User: The target is a DUF1840 domain-containing protein from Pseudomonadota: MMIVFRSEVGPDIMMFDEVAQHMMELMAKEKAGRGVVTVEQLPEAIARLKAAVAADRALHSESQSGDDGENQAPRVGTAQRALPLIELLEISLARQKPVLWGV

The starting nanobody is: QVQLQESGGGLVQAGGSLRLSCAASGRTISTYSMGWFRQAPGKEREFVAAIDGDSGSTNYADSVKGRFTISRDNAKNTVYLQMNSLKPEDTAVYYCAATYTGVFNPGSGYWGQGTQVTVSS

This is the structural model for those sequences.
Amino acid sequence: MMIVFRSEVGPDIMMFDEVAQHMMELMAKEKAGRGVVTVEQLPEAIARLKAAVAADRALHSESQSGDDGENQAPRVGTAQRALPLIELLEISLARQKPVLWGV
Amino acid sequence: QVQLQESGGGLVQAGGSLRLSCAASGRTISTYSMGWFRQAPGKEREFVAAIDGDSGSTNYADSVKGRFTISRDNAKNTVYLQMNSLKPEDTAVYYCAATYTGVFNPGSGYWGQGTQVTVSS
Repeated sequence: MMIVFRSEVGPDIMMFDEVAQHMMELMAKEKAGRGVVTVEQLPEAIARLKAAVAADRALHSESQSGDDGENQAPRVGTAQRALPLIELLEISLARQKPVLWGV
Repeated sequence: QVQLQESGGGLVQAGGSLRLSCAASGRTISTYSMGWFRQAPGKEREFVAAIDGDSGSTNYADSVKGRFTISRDNAKNTVYLQMNSLKPEDTAVYYCAATYTGVFNPGSGYWGQGTQVTVSS
């Protein structure tokens, strides 16, 4: 199932259910097919997602001794998954609009 | 780095079938999650179907479940959308998309140019 995060003032961000639920958990939201980040909740949601991105990057900086040459596969981290949602939340905060999914 | 090209669209009568293809180049898509989206004039781009790169699990929009089937042929680096029991409401430009993050972002990412599907009554 795909989850679509929507705002009146930014592009839709679409995620697989598992990825979306992880984002919901990081934002301290119930992992559900319907929900909202209210305007009042946007600053904390943004801060939580940014903290998770920073923690993930710090945790994996010590494992970058991949000297196995040119065959390194791209690593999928929290930043690649969360940054589009962070941008939607930031635009929404600036314009004082909530972010919703499942509606 | 990934180029996607859709094909197989066209005009079909209601109740008919079409098979869309999405050929990828630049990188092997076997580790990517792949999706089909569609956009009718004046409407938002709508999720249709997706297949996960690692597990092969599939996901469908409720409006197409039971009628559409996504599949992948890694040897041909191609993903397909089999569309059966077509309805006029399925008329749209169909887009193929690729992600290795599990996030499809309409404003960025790897998207094809689209192929028109028109279902006449």

Where do they meet?

Model: The structures and every effect on binding here are model predictions, not measurements. Numbering runs sequentially along each chain, without an antibody scheme. The binder's CDR3 pairs backbones with the target strand carrying M14, M15 and F16, and reaches the target's V76 and helical Q80 and R81. Its CDR1, CDR2 and framework add contacts around the target's M1, M2, M14 and F16.

User: Mutations are all in the binder. What does D52N do? D52, in CDR2, has no steady contact with the target.

Model: It is predicted to be beneficial, and this becomes the working design. N52 has no steady partner either, though the binder's N105 now meets the target's I13. Removing a charge may matter, but the contacts offer no clear explanation.

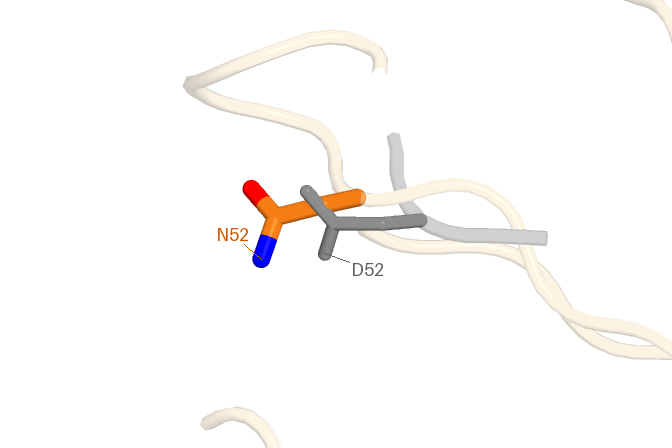
D52N, with no target residue near enough to draw; close-ups show old side chains gray, new ones orange and target residues blue. In every panel, a dashed line is a polar contact in that particular model; only those that persist from model to model count as bonds in the text.

User: What about R27D, Y100I and F104M? R27 in CDR1 grazes the target's P74. In CDR3, Y100 lies against P74 and V76, while F104 contacts M2 and F16 and pairs backbones with M14.

Model: This is a far poorer predicted binder, so it is dropped. It has no reliable placement on the target, and the blame cannot be divided among the mutations.

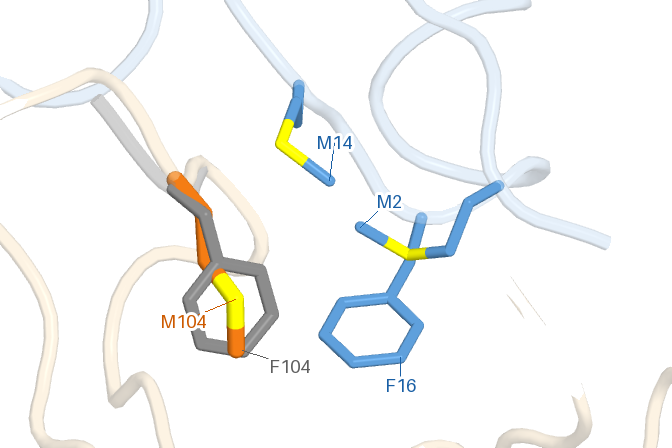
F104M beside the target's M2, M14 and F16.

User: And Y100D with T101D? Y100 rests on the target's P74 and V76; T101 touches V76 and Q80, and its backbone hydrogen-bonds to R81.

Model: The pair is predicted to stabilize the complex and is carried forward. D100 has no steady contact, while D101 touches the target's V76 and R81 and keeps the backbone bond. The binder shifts, pairing its R45 backbone with the target's D12 but losing contacts with M2, M14 and F16 at binder positions 47, 37 and 50. Negative charge near R81 may help, though no salt bridge appears.

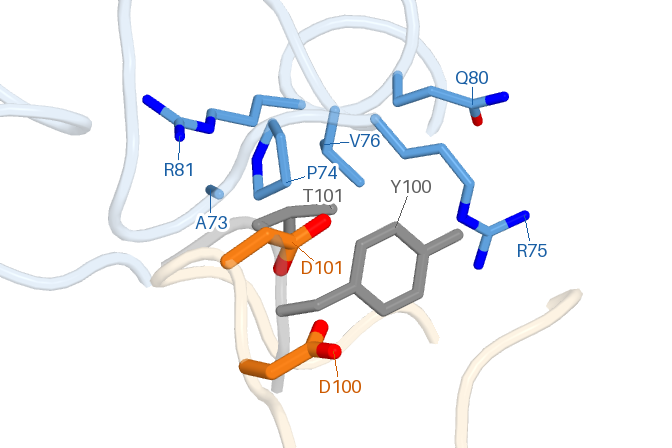
Y100D and T101D near the target's P74, V76, Q80 and R81.

User: Next are D100P, D101T and P106M, all in CDR3. D100 has no steady partner, D101 meets the target's V76 and R81, and P106 touches P11 and I13.

Model: Together they are expected to help, giving a new working design. P100 brushes the target's V76, and T101 regains Q80. M106 contacts D12 and M14 and pairs backbones with D12. The binder shifts again, losing its R45 bond and recovering the contacts at 37, 47 and 50. Unlike proline, methionine has a backbone NH to donate, which may allow the new pairing.

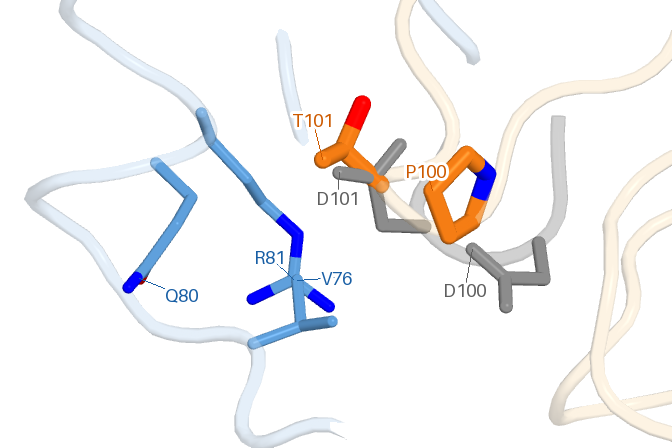
D100P and D101T beside the target's V76, Q80 and R81.

User: How do N59Y, G102V and F104Y fare? N59 in CDR2 touches the target's M1 and M2 and hydrogen-bonds to the M1 backbone. G102 skims M14, M15 and F16, and F104 sits against M2 and F16.

Model: They are predicted to be strongly deleterious and are left behind. No dependable binding arrangement emerges. Every mutation adds bulk, so crowding is plausible.

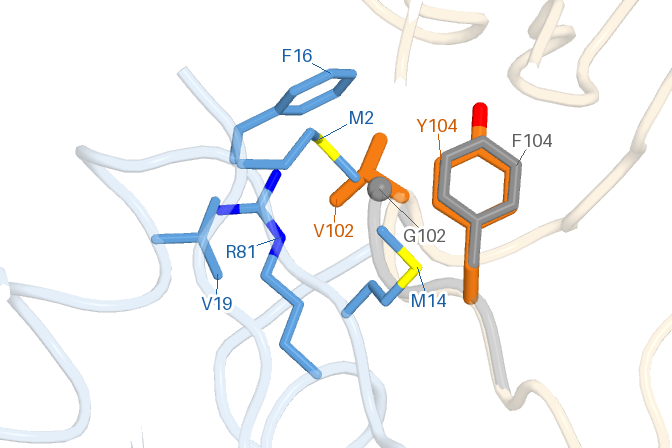
G102V and F104Y with the target's M2, M14, F16, V19 and R81.

User: What of N52I, D54Y and M106W? N52 now touches the target's F16 and hydrogen-bonds to E18, D54 in CDR2 forms a salt bridge with R81, and M106 contacts D12 and M14.

Model: They are expected to hurt badly, and the working design stands. The binder's position becomes uncertain. Isoleucine cannot make that hydrogen bond, nor tyrosine the salt bridge, though the large tryptophan could also be responsible.

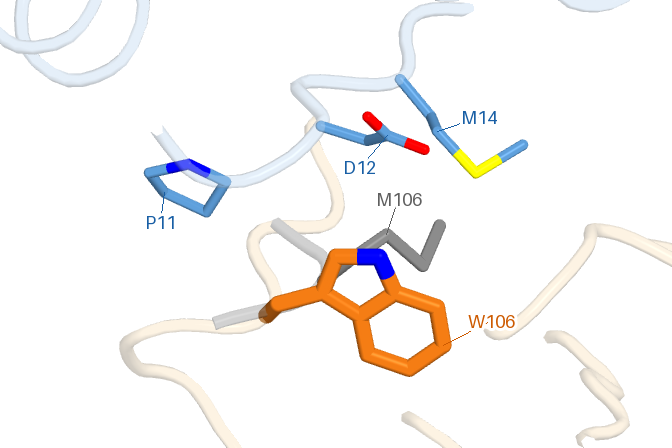
M106W near the target's P11, D12 and M14.

User: And T99A, T101N and M106A? T99 in CDR3 has no steady contact, T101 meets the target's V76, Q80 and R81, and M106 lies along D12 and M14.

Model: This design is a poorer predicted binder and is not kept. A99 stays out of contact. N101 hydrogen-bonds to the target's Q80 backbone but loses V76 and R81, and A106 keeps the D12 pairing but loses M14. Reduced nonpolar contact may outweigh gains elsewhere, including a salt bridge from the binder's E44 to the target's R6.

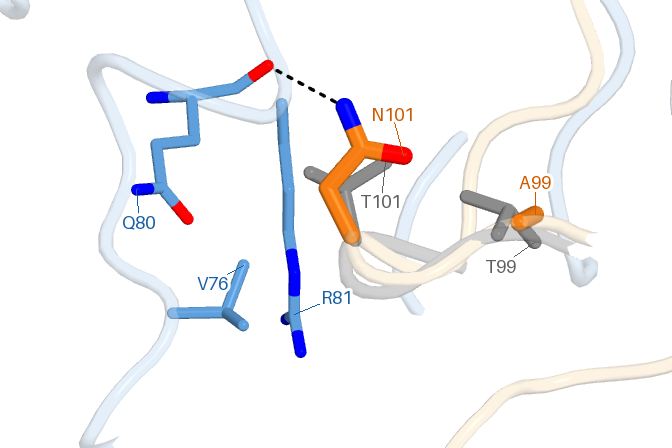
T99A and T101N with the target's V76, Q80 and R81.

User: What happens with I51V, T101I and G102P? I51 in CDR2 grazes the target's F16, T101 touches V76 and Q80 and bonds to R81, and G102 skims M14 to F16.

Model: The combination is a better predicted binder and becomes the working design. V51 still only grazes the target's F16. I101 gives up the R81 bond but rests on Q80 and P84, and P102 nestles against F16, V19 and R81. Both plausibly bury more nonpolar surface, and proline may stiffen the loop, though neither mutation is tested alone.

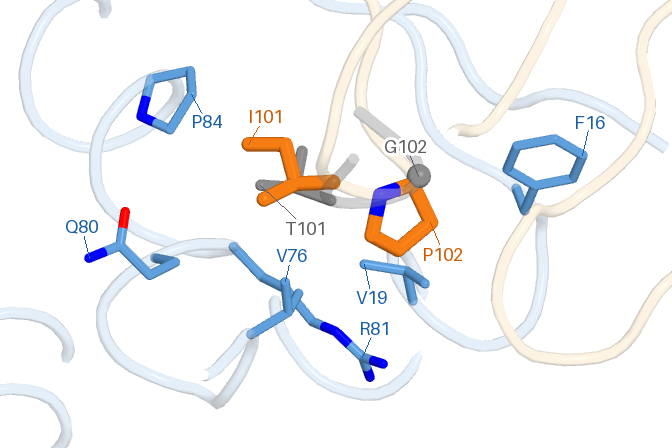
T101I and G102P among the target's F16, V19, Q80, R81 and P84.

User: Now S33D, N52G and F104Y. S33 in CDR1, N52 and F104 all touch the target's F16, and F104 also meets M2 and M14.

Model: These are predicted to destabilize the complex severely and are discarded. No trustworthy pose remains. A charge and a hydroxyl may be poorly tolerated around the target's nonpolar F16, and glycine removes a side chain from it.

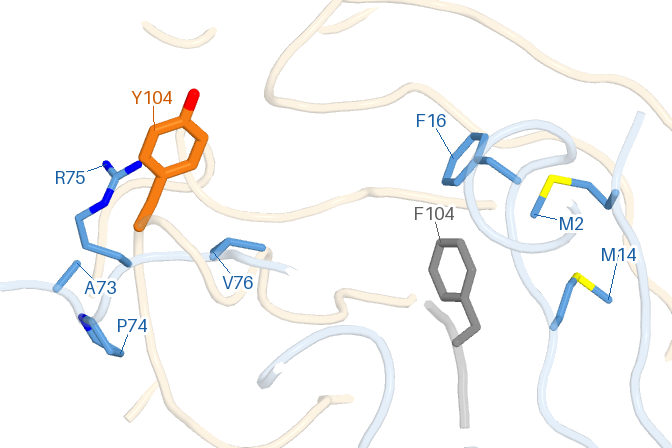
F104Y overlaid on the working design's pose, near the target's M2, M14 and F16.

User: What about F104L alone? The ring sits against the target's M2 and F16, with the backbone bonded to M14.

Model: It is predicted to be highly deleterious, so F104 stays. This mutation by itself leaves the binder without a reliable placement. Leucine is also hydrophobic, which suggests that the site needs the size and flat shape of the phenyl ring.

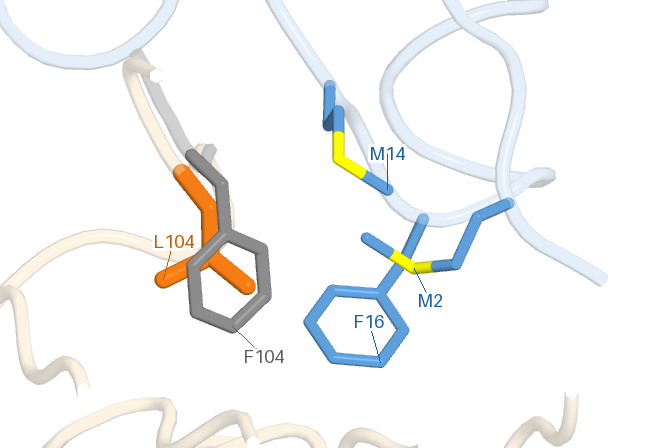
F104L beside the target's M2, M14 and F16.

User: And I101V, V103F and N105T in CDR3? I101 touches the target's Q80 and P84, V103 lies against M15, R81 and P84, and N105 meets I13.

Model: The result is a much poorer predicted binder and is set aside. V101 loses the target's P84, F103 adds I13 to valine's contacts, and T105 moves to P11. The shorter residue at 101 may cover too little, or the ring at 103 may fit awkwardly despite reaching farther.

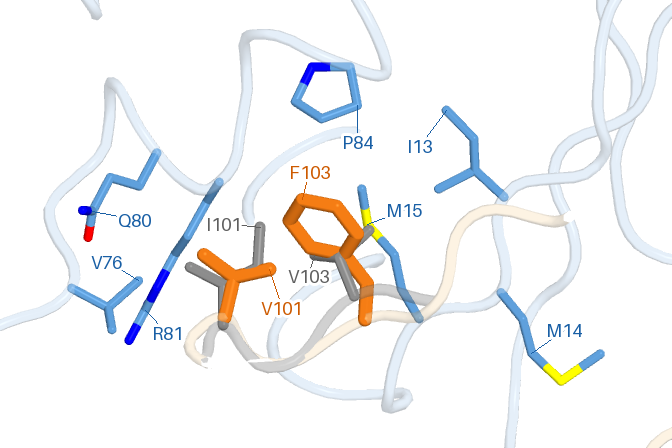
I101V and V103F near the target's I13, M15, Q80, R81 and P84.

User: How about S55G, P100W and V103F? S55 in CDR2 brushes the target's E18, P100 has no steady partner, and V103 contacts M15, R81 and P84.

Model: Expect them to hurt greatly; the working design is unchanged. The prediction settles on no convincing pose. V103F is again a suspect, but replacing the proline could also disturb the loop.

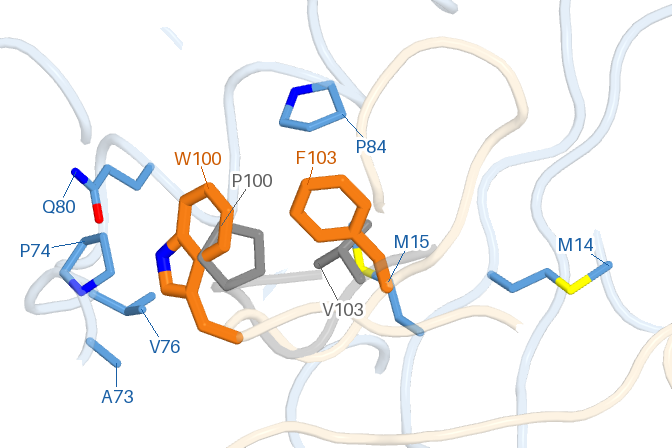
P100W and V103F with the target's M15, P74, V76, Q80 and P84.

User: What do N52M, M106Y and G107W do? N52 touches the target's F16, M106 lies against D12 and pairs backbones with it, and G107 in CDR3 grazes P11.

Model: They are predicted to destabilize the complex greatly and are not adopted. M52 touches the target's F16 and E18, and W107 covers G10 and P11. Y106 meets M14 but loses D12, and the added contacts may not make up for that backbone pairing.

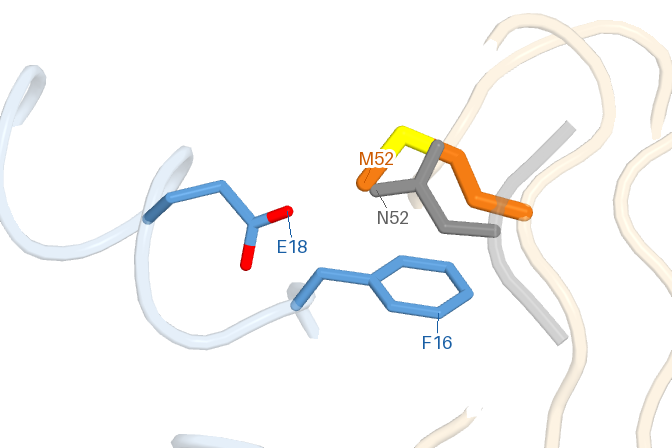
N52M beside the target's F16 and E18.

User: And S33W with F104E? Both original residues touch the target's F16, and F104 also contacts M2 and M14.

Model: This is a far poorer predicted binder, also dropped, with no credible docking. Glutamate would put a charge on a greasy patch, and tryptophan may not fit where serine does.

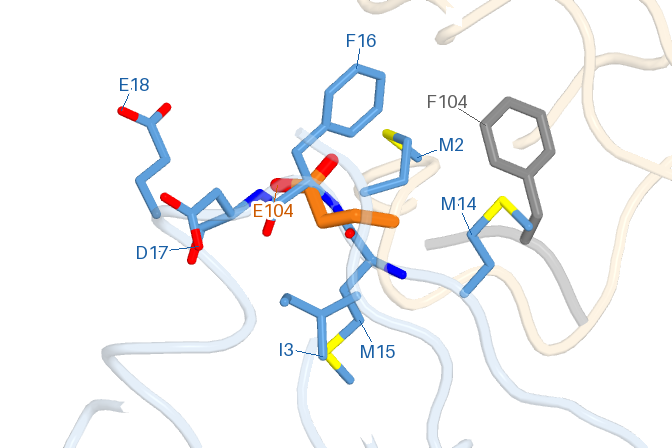
F104E overlaid on the working design's pose, near the target's M2, M14 and F16.

User: What does V103W do by itself? V103 sits between the target's M15, R81 and P84.

Model: It is expected to hurt a great deal, so valine remains. W103 keeps the target's M15 and P84 and hydrogen-bonds to the Q80 backbone, but loses R81. Together with the V103F designs, this suggests that the space between strand and helix suits a compact side chain.

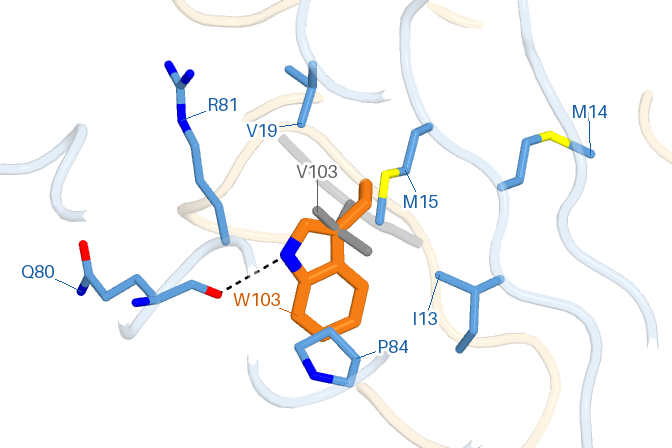
V103W among the target's M15, Q80, R81 and P84.

User: What about D54G, N59Y and I101L? D54 forms the salt bridge to the target's R81, N59 touches M1 and M2 and bonds to the M1 backbone, and I101 rests on Q80 and P84.

Model: The set is predicted to be strongly deleterious and is not retained. The salt bridge disappears, and L101 only skims the target's Q80 and R81. Y59 keeps M1 and M2 but loses the hydrogen bond. It also reaches the target's F16 while the binder's F104 loses that contact, so it may displace the ring.

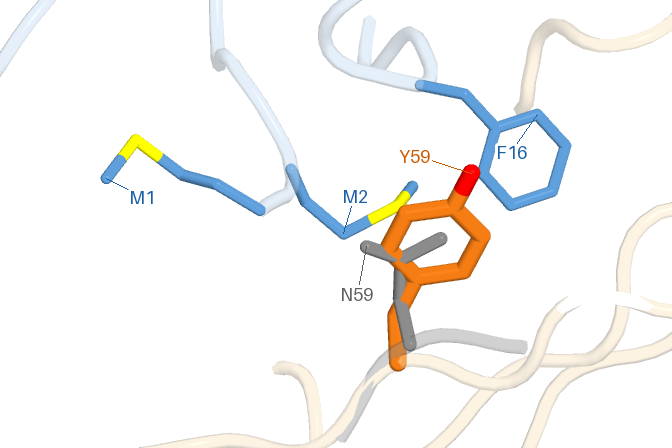
N59Y beside the target's M1, M2 and F16.

User: And D54V, N59G and F104T? D54 pairs with the target's R81, N59 with M1 and M2, and F104 meets M2, M14 and F16.

Model: They make a much poorer predicted binder, and the working design holds. Its placement cannot be trusted here. The charge, amide and ring vanish together, and F104L suggests that losing the ring could suffice.

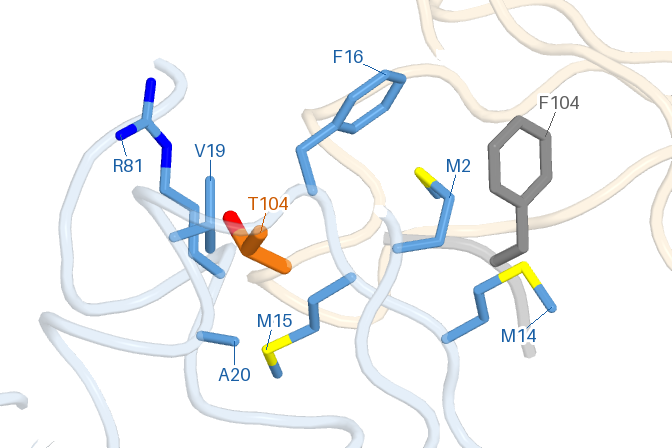
F104T overlaid on the working design's pose, near the target's M2, M14 and F16.

User: How do S33L, P100L and P102L fare? S33 touches the target's F16, P100 has no steady contact, and P102 lies against F16, V19 and R81.

Model: They are predicted to destabilize the complex sharply and are dropped. L33 keeps the target's F16 and L100 reaches P74, but L102 retains only R81. The binder's N52 also loses F16, D54 its salt bridge, and N59 its packing against M1. The leucines may reshape CDR3 and nudge CDR2 away.

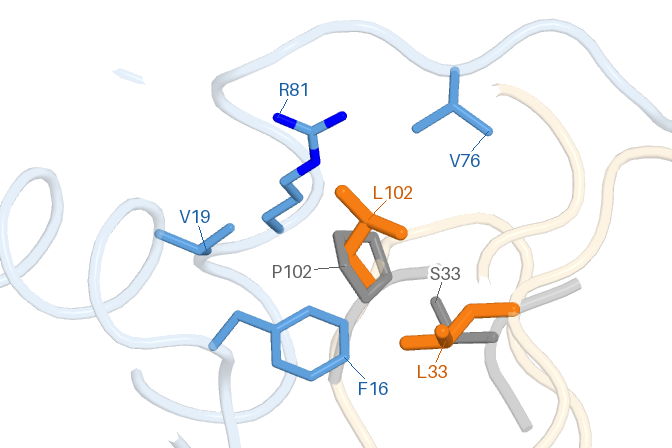
S33L and P102L near the target's F16, V19, V76 and R81.

User: Which design is best overall?

Model: The one carrying I51V, D52N, Y100P, T101I, G102P and P106M is a far better predicted binder than the start, with a confidently modelled interface. Its sequence is: QVQLQESGGGLVQAGGSLRLSCAASGRTISTYSMGWFRQAPGKEREFVAAVNGDSGSTNYADSVKGRFTISRDNAKNTVYLQMNSLKPEDTAVYYCAATPIPVFNMGSGYWGQGTQVTVSS

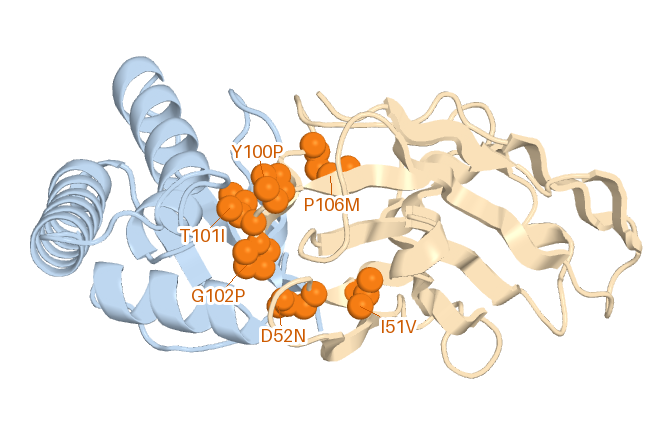
The final complex, with the target pale blue, the binder pale orange and side chains that differ from the start as orange spheres.

User: What does this target want from a binder?

Model: The predictions favor a CDR3 that pairs backbones with the target's M14 and D12, through binder positions 104 and 106, and fits closely between the target's strand and helix. The clearest preferences are phenylalanine at 104, against the target's M2 and F16, and compact valine at 103, against M15, R81 and P84. Asparagine also beats aspartate at 52.

Evidence from combined mutations is less certain. It favors isoleucine at 101 against the target's Q80 and P84, proline at 102 against F16 and V19, and methionine at 106. It also favors keeping the binder's small S33 beside the target's F16, D54 for the salt bridge to R81, and N59 for the hydrogen bond to M1.

The predictions argue against replacing F104, putting aromatic rings at 103, or crowding the target's F16 with bulk or charge. Extra contacts from a larger side chain are not expected to help when they cost these backbone and polar pairings.